Mutations in a minibinder designed against a plant AAA-ATPase

The target was an AAA-ATPase from the Pentapetalae, a group of flowering plants, and may represent only one domain of that protein. The site comprised helical surfaces and adjoining loops, facing a three-helix binder of 63 residues.

Target sequence: MDMRIELSYCGFEAFKFLAKNYLGIDSHELFETVRQQLEETKMTPADVAENLMPKSGSDDAETCLRRLMKALEEAKEEEMKRKAEEEEKQKEAEKLAKRRRRRKGRKKKWKMVQRRNMKHWRME

Starting binder sequence: SSRLSRARAITVLAFASEQSKSGDPREAIREFITALERAVRRLPTPTAIRDLEAARELLRELS

Backbone model:
């Protein structure tokens, strides 16, 4: 049932079915590379099928498989970029929150010192 | 035999979509219909045309 966690995204068995259906092949030397890419990258079965389907009458199985492989690599790169941007935004938000807490603490401390000084001055 | 192949394709999509976070196979089928419509516009292969018709029928049956 490990595939259940990723079944909203295309797995290798679904890919093999689509390749048989649209390319007429049961195996290809590029299948192992696609298997590894599908483990690393989220792509829906509809998107996989769209990349696999011939786009011209001269498209052979290798051309279609390499189109899918390129799309998978591009999707992986986009995900990595998005994650890096989210981490940077999170780090900046943490830095800003830390600065605001220090400013509040320093401002509160300054006000308490001013009140103590006025109290001393009054007493004598 | 080609009907059996299309039934398998639609079954795989329904199975994957049923175990998706949404749990609605109709959304996965609609996405596949969109992909097939684009494919037919670019290159109207007999396989793409037949799968488009089969996906539309399955969506109707589930509605």
């Amino acid at each position: 049932m490990d595939m259940r966690i990723e079944l909203s995204y295309c797995g290798f068995e679904a890919f093999k079915f689509l390749a048989k259906n649209y390319l007429g092949i049961d195996s290809h030397e590029l299948f192992e590379t696609v298997r590894q890419q599908l483990e690393e990258t989220k792509m829906t079965p509809a998107d996989v099928a769209e990349n696999l389907m011939p786009k011209s009458g001269s498209d052979d199985a290798e051309t279609c498989l390499r189109r899918l492989m390129k799309a998978l690599e591009e999707a992986k790169e986009e995900e990595m970029k998005r994650k890096a941007e989210e981490e940077e935004k999170q780090k900046e938000a943490e830095k800003l929150a830390k600065r605001r807490r220090r400013r509040k603490g320093r401002k509160k401390k300054w006000k308490m010192v001013q009140r103590r000084n006025m109290k001393h001055w009054r007493m004598e | 035999s080609s009907r059996l192949s299309r039934a398998r394709a639609i079954t795989v999509l329904a199975f994957a979509s049923e175990q998706s976070k949404s749990g609605d196979p109709r959304e996965a089928i609609r996405e596949f219909i969109t992909a097939l419509e684009r494919a037919v516009r670019r290159l109207p292969t007999p396989t793409a045309i037949r799968d488009l018709e089969a996906a539309r029928e399955l969506l109707r049956e589930l509605s």

All complexes were modeled, and all binding outcomes were predicted from them rather than measured. Each mutant was compared with the parent, the best design up to that point. Mutations always refer to the binder.

1. Glutamine 19 to glutamate, leucine 43 to arginine, proline 46 to glutamate and leucine 58 to phenylalanine were combined. Gln19 had touched target Leu7, and Leu43 the target's Pro54–Lys55–Ser56 loop; the others had no steady contact. The mutant ranked lower and could not be placed reliably on the target. Arginine near target Lys55 may have been repelled.

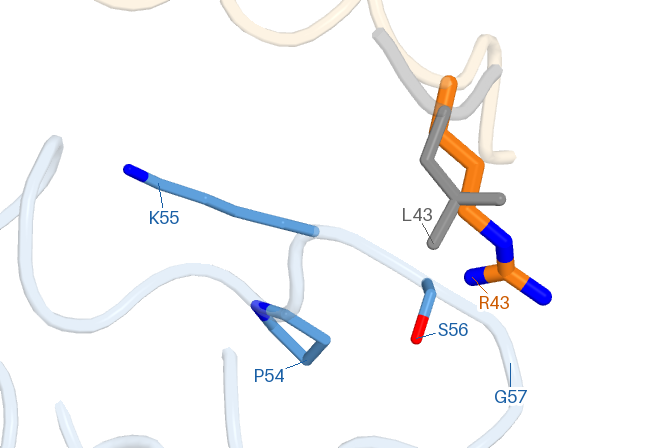
Leucine 43 to arginine beside target Pro54, Lys55 and Ser56, with the old side chain gray, the new one orange and target residues blue. Each close-up shows one of several predicted models, with close polar atoms joined by dashes; the text follows the consensus of the predictions, so the two can differ.

2. Alanine 9 to tryptophan and leucine 36 to tyrosine replaced residues that grazed target Phe17 and rested on target Met53, respectively. Predicted binding was greatly diminished, and the binder's position became uncertain. Either aromatic ring may have been too bulky.

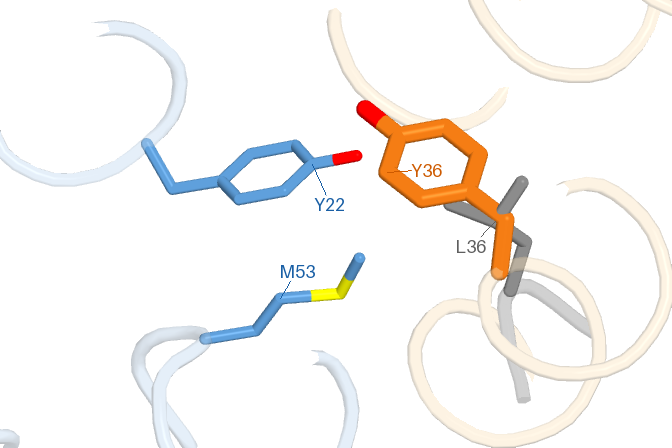
Leucine 36 to tyrosine near target Tyr22 and Met53.

3. Arginine 8 to valine, at a contact with target Phe17, accompanied leucine 36 to tyrosine beside target Met53. This mutant ranked far lower, with no dependable orientation. The shared tyrosine was a likely culprit, although it was never tested alone.

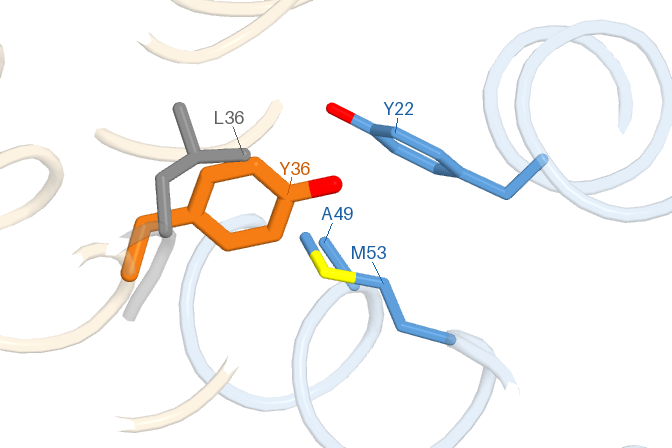
Leucine 36 to tyrosine, overlaid on the parent's pose, with target Tyr22, Ala49 and Met53.

4. The mutations were arginine 8 to phenylalanine, leucine 13 to valine, phenylalanine 32 to tyrosine and leucine 43 to alanine. Arg8 had met target Phe17, Phe32 target Ala46 and Ala49, and Leu43 the Pro54 loop; Leu13 had no steady partner. The set was predicted to diminish binding sharply and left the pose unresolved. A hydroxyl facing nonpolar alanines, or lost packing against the loop, could have contributed.

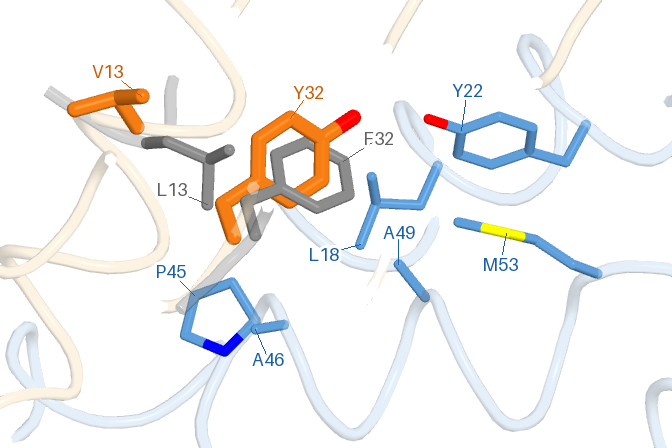
Phenylalanine 32 to tyrosine and leucine 13 to valine, overlaid on the parent's pose, with target Tyr22, Ala46 and Ala49.

5. Alanine 9 to glycine, alanine 16 to isoleucine and phenylalanine 32 to methionine came together. Ala9 had brushed target Phe17, Ala16 had brushed target Leu7 and Ser8, and Phe32 had covered target Ala46 and Ala49. The mutant ranked higher and became the parent. In a shifted pose, Gly9 lost contact, Met32 kept both alanines, Ile16 reached target Pro45, and binder Phe15 gained target Glu13, Ala14 and Phe17. Broader nonpolar packing by the first helix probably helped.

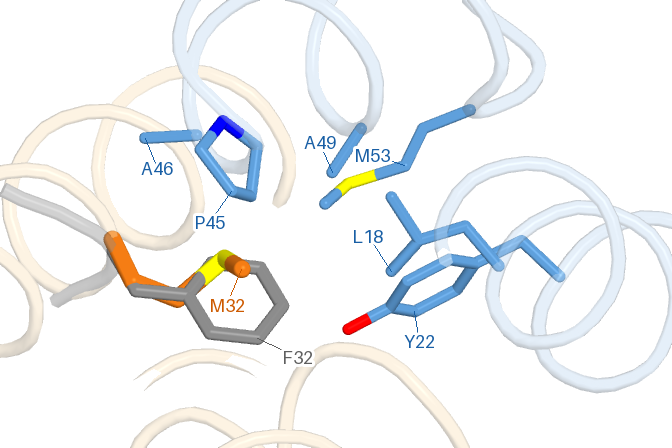
Phenylalanine 32 to methionine near target Ala46 and Ala49.

6. Glutamate 18 to phenylalanine, glutamine 19 to alanine, glutamate 31 to arginine and threonine 34 to arginine followed. Gln19 had grazed target Ser8, and Glu31 target Thr44 and Ala46; the others lacked steady contacts. The combination was predicted to boost binding and was carried forward. The binder shifted again: Phe18 lay against target Ala14 and Phe17, Ala19 met target Pro45, and Phe15 left target Glu13 and Ala14. Neither arginine added contacts, suggesting that the new nonpolar packing mattered more.

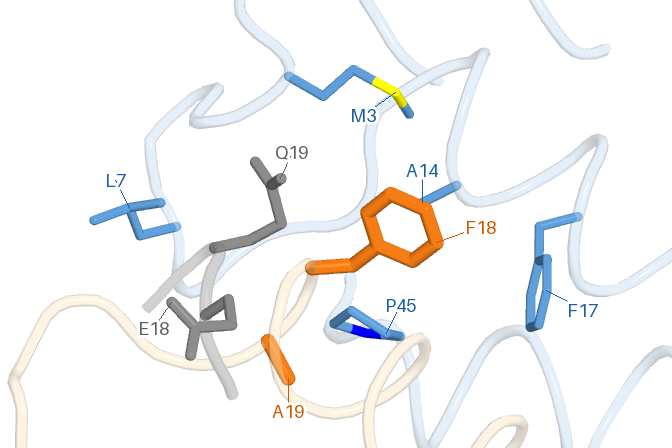
Glutamine 19 to alanine and glutamate 18 to phenylalanine, with the old binder overlaid on the new pose, near target Ala14, Phe17 and Pro45.

7. This mutant carried threonine 11 to methionine, methionine 32 to glutamate, arginine 38 to leucine and leucine 43 to tyrosine. The old residues had respectively touched target Phe17, grazed Ala46, formed a salt bridge with Glu50 and leaned on the Pro54 loop. It ranked far lower and found no convincing placement. Removing the salt bridge and putting a charge by a nonpolar patch were plausible costs.

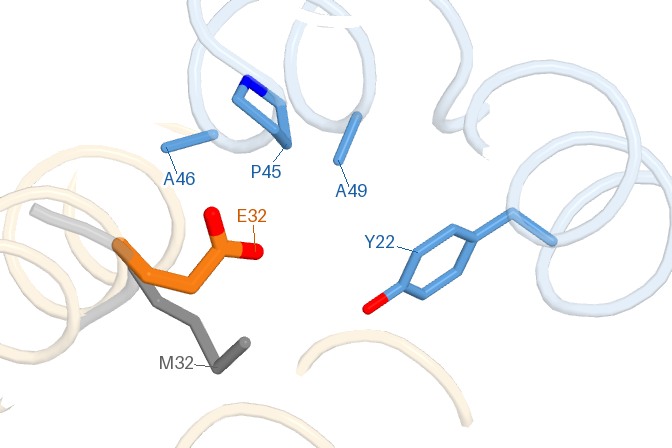
Methionine 32 to glutamate, overlaid on the parent's pose, near target Ala46 and Ala49.

8. Lysine 21 to arginine, arginine 31 to methionine, leucine 36 to methionine and leucine 43 to isoleucine were combined. Their original target partners were, in order, Glu6 and Ser8, Thr44 and Ala46 (lightly), Met53, and the Pro54 loop. Predicted binding fell steeply, leaving the pose in doubt. Both leucine replacements stayed hydrophobic, so shape may have mattered.

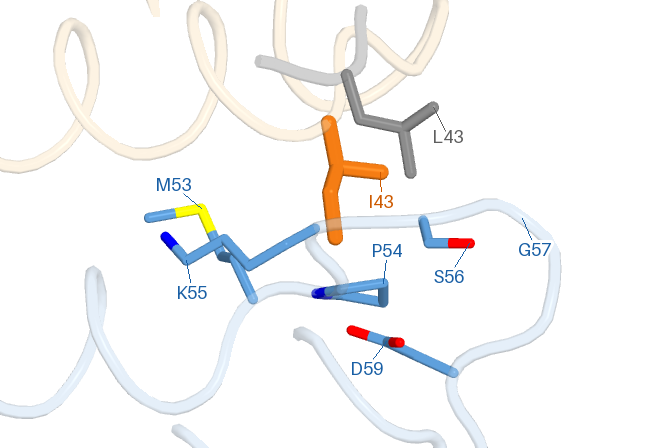
Leucine 43 to isoleucine, overlaid on the parent's pose, beside target Pro54, Lys55 and Ser56.

9. Methionine 32 to phenylalanine restored the starting residue where methionine had only skimmed target Ala46. The mutant ranked higher and replaced the parent. The ring lightly touched target Tyr22, Ala46 and Ala49, perhaps filling the space better. This suggested that mutant 5 had owed its gain to its other mutations.

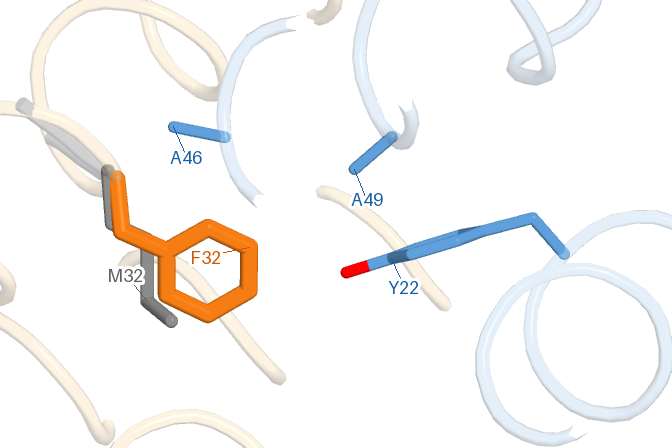
Methionine 32 to phenylalanine among target Tyr22, Ala46 and Ala49.

10. Alanine 14 to methionine, phenylalanine 15 to tryptophan and phenylalanine 18 to asparagine altered the first helix. Ala14 had contacted target Phe17, Phe15 target Pro45 and Ala46, and Phe18 target Glu13, Ala14 and Phe17. These mutations were predicted to diminish binding greatly. The pose moved, Met14 and Asn18 held no steady contacts, and Trp15 settled on target Ala14. Lost aromatic packing was a likely cause.

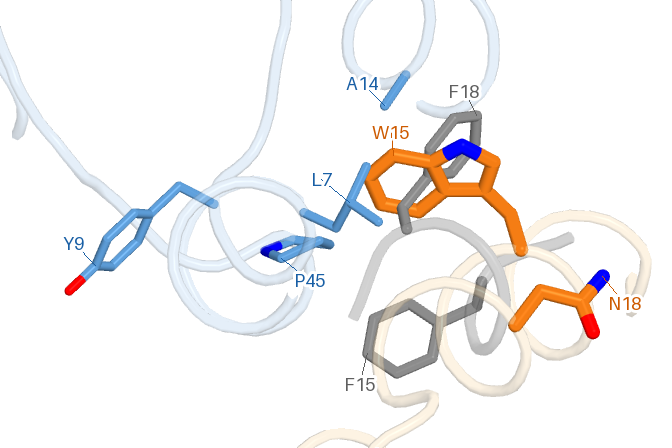
Phenylalanine 18 to asparagine and phenylalanine 15 to tryptophan, with the old binder overlaid on the new pose, near target Ala14 and Pro45.

11. Glutamate 27 to arginine reversed a charge in the second helix, at a position without steady target contact. The mutant ranked far lower. Arg27 also found no partner, while binder Ala19 lost target Pro45 and binder Phe32 pressed closer to target Ala46. These small changes did not explain so large a drop.

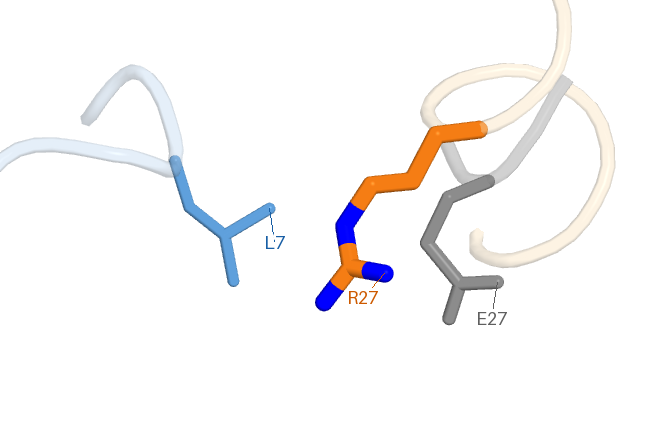
Glutamate 27 to arginine near target Leu7.

12. Alanine 14 to glutamine changed a contact with target Phe17, and serine 17 to arginine a residue with no steady partner. The pair was predicted to boost binding and was retained. Gln14 stayed against Phe17, possibly covering more of the ring, and Arg17 remained unengaged. The contacts offered no clear explanation.

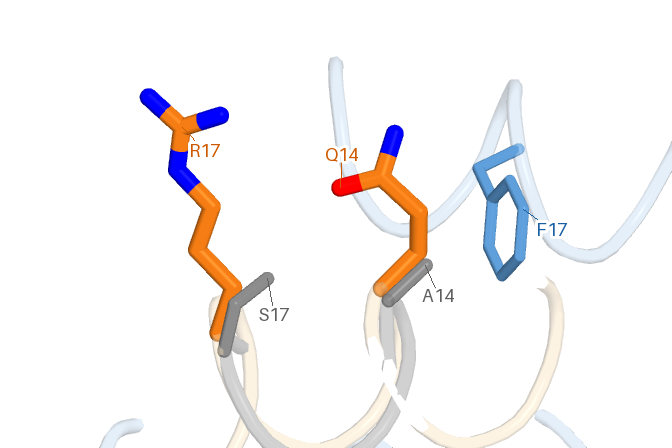
Alanine 14 to glutamine and serine 17 to arginine near target Phe17.

13. The mutations were phenylalanine 15 to valine, glutamate 27 to arginine and threonine 47 to lysine. In this parent, Phe15 touched target Pro45 and Ala46, Glu27 target Leu7, and Thr47 target Tyr22. The mutant ranked lower. Lys47 added a hydrogen bond to target Asn21, but the pose shifted, Val15 moved to target Ala14 and Phe17, and Arg27 lost contact. Binder Gln14 and Phe18 also lost packing, which may have outweighed the gains.

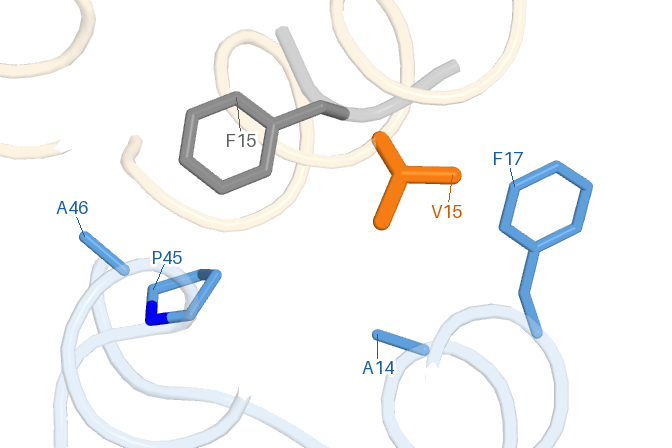
Phenylalanine 15 to valine among target Ala14, Phe17, Pro45 and Ala46.

14. Phenylalanine 15 to valine and glutamate 27 to arginine, at the same contacts, were joined by lysine 21 to proline. Lys21 had touched target Ser8 and formed a backbone hydrogen bond with target Glu6. Predicted binding was diminished. Pro21, which lacks an amide hydrogen, lost that bond, and Gln14 and Phe18 again lost contacts as the binder shifted. A new salt bridge from Arg31 to target Asp47 apparently did not compensate.

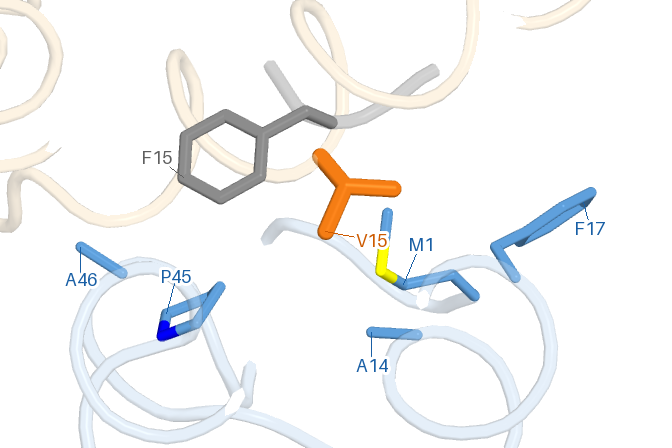
Phenylalanine 15 to valine near target Ala14, Phe17 and Pro45.

15. Proline 25 to arginine and glutamate 53 to arginine, both without steady target contacts, accompanied threonine 47 to lysine beside target Tyr22. The mutant ranked far lower. Neither arginine engaged the target. Lys47 bonded to target Asn21 while binder Arg50 lost its own bond there, suggesting an exchange rather than a gain, though hardly explaining the size of the loss.

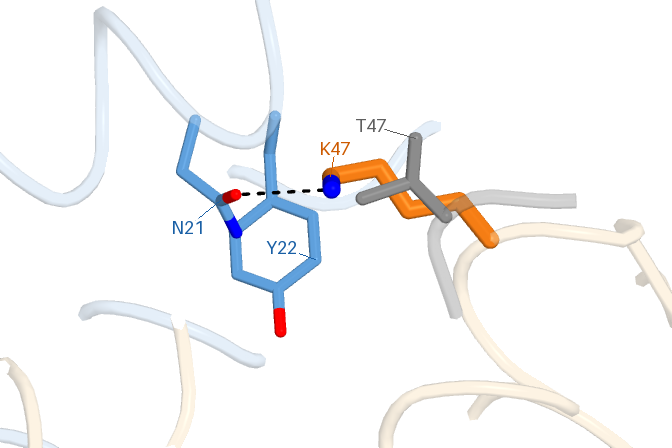
Threonine 47 to lysine beside target Asn21 and Tyr22.

16. Lysine 21 to proline, threonine 47 to lysine and glutamate 53 to arginine were combined. Lys21 had held target Glu6 and Ser8, and Thr47 target Tyr22; Glu53 had no steady partner. The set was predicted to diminish binding severely. Lys47 touched target Asn21 and Tyr22, but Pro21 only brushed target Leu7 and Tyr9, and Phe15 left target Pro45 and Ala46. Losing the backbone bond may have let the binder slide.

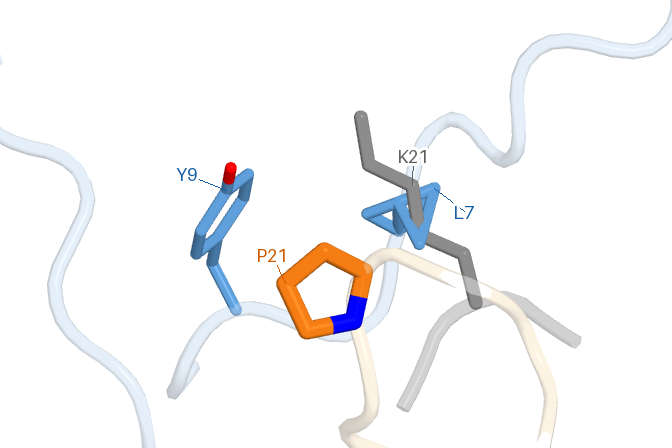
Lysine 21 to proline, with the old binder overlaid on the new pose, near target Leu7 and Tyr9.

Mutant 12 was the best design, ranking far higher than the start with a confidently modeled interface. Its new residues were Gly9, Gln14, Ile16, Arg17, Phe18, Ala19, Arg31 and Arg34.

Final binder sequence: SSRLSRARGITVLQFIRFASKSGDPREAIRRFIRALERAVRRLPTPTAIRDLEAARELLRELS

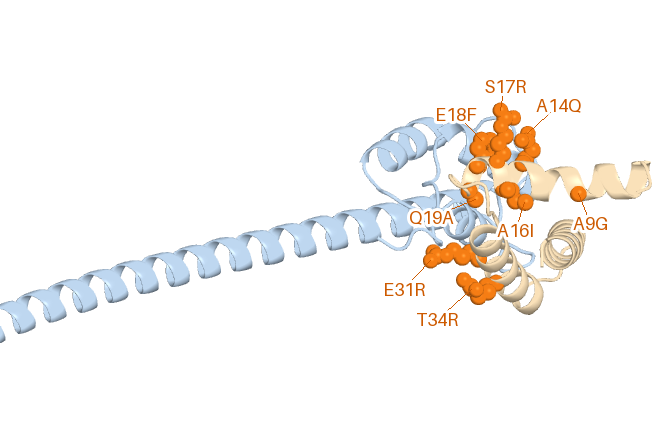
The final complex, with the target pale blue, the binder pale orange and side chains that differ from the start as orange spheres.

The predictions favored nonpolar packing at the center: binder Phe18 against target Ala14 and Phe17, Phe15 and a small Ala19 against target Pro45, and phenylalanine rather than methionine at binder position 32. They also favored keeping Leu36 on target Met53 and Leu43 on the Pro54 loop, since every mutant altering either lost a reliable pose, although always with other mutations present.

Polar contacts framed this center in the model. Binder Arg38 paired with target Glu50, Asp51 bonded to target Asn21 and Tyr22, and the backbones of Ala19 and Lys21 bonded to target Ser8 and Glu6. The clearest change to avoid was arginine at binder position 27, which ranked far lower on its own. Valine or tryptophan at 15, proline at 21 and lysine at 47 also appeared only in lower-ranking mutants, but none was tested alone.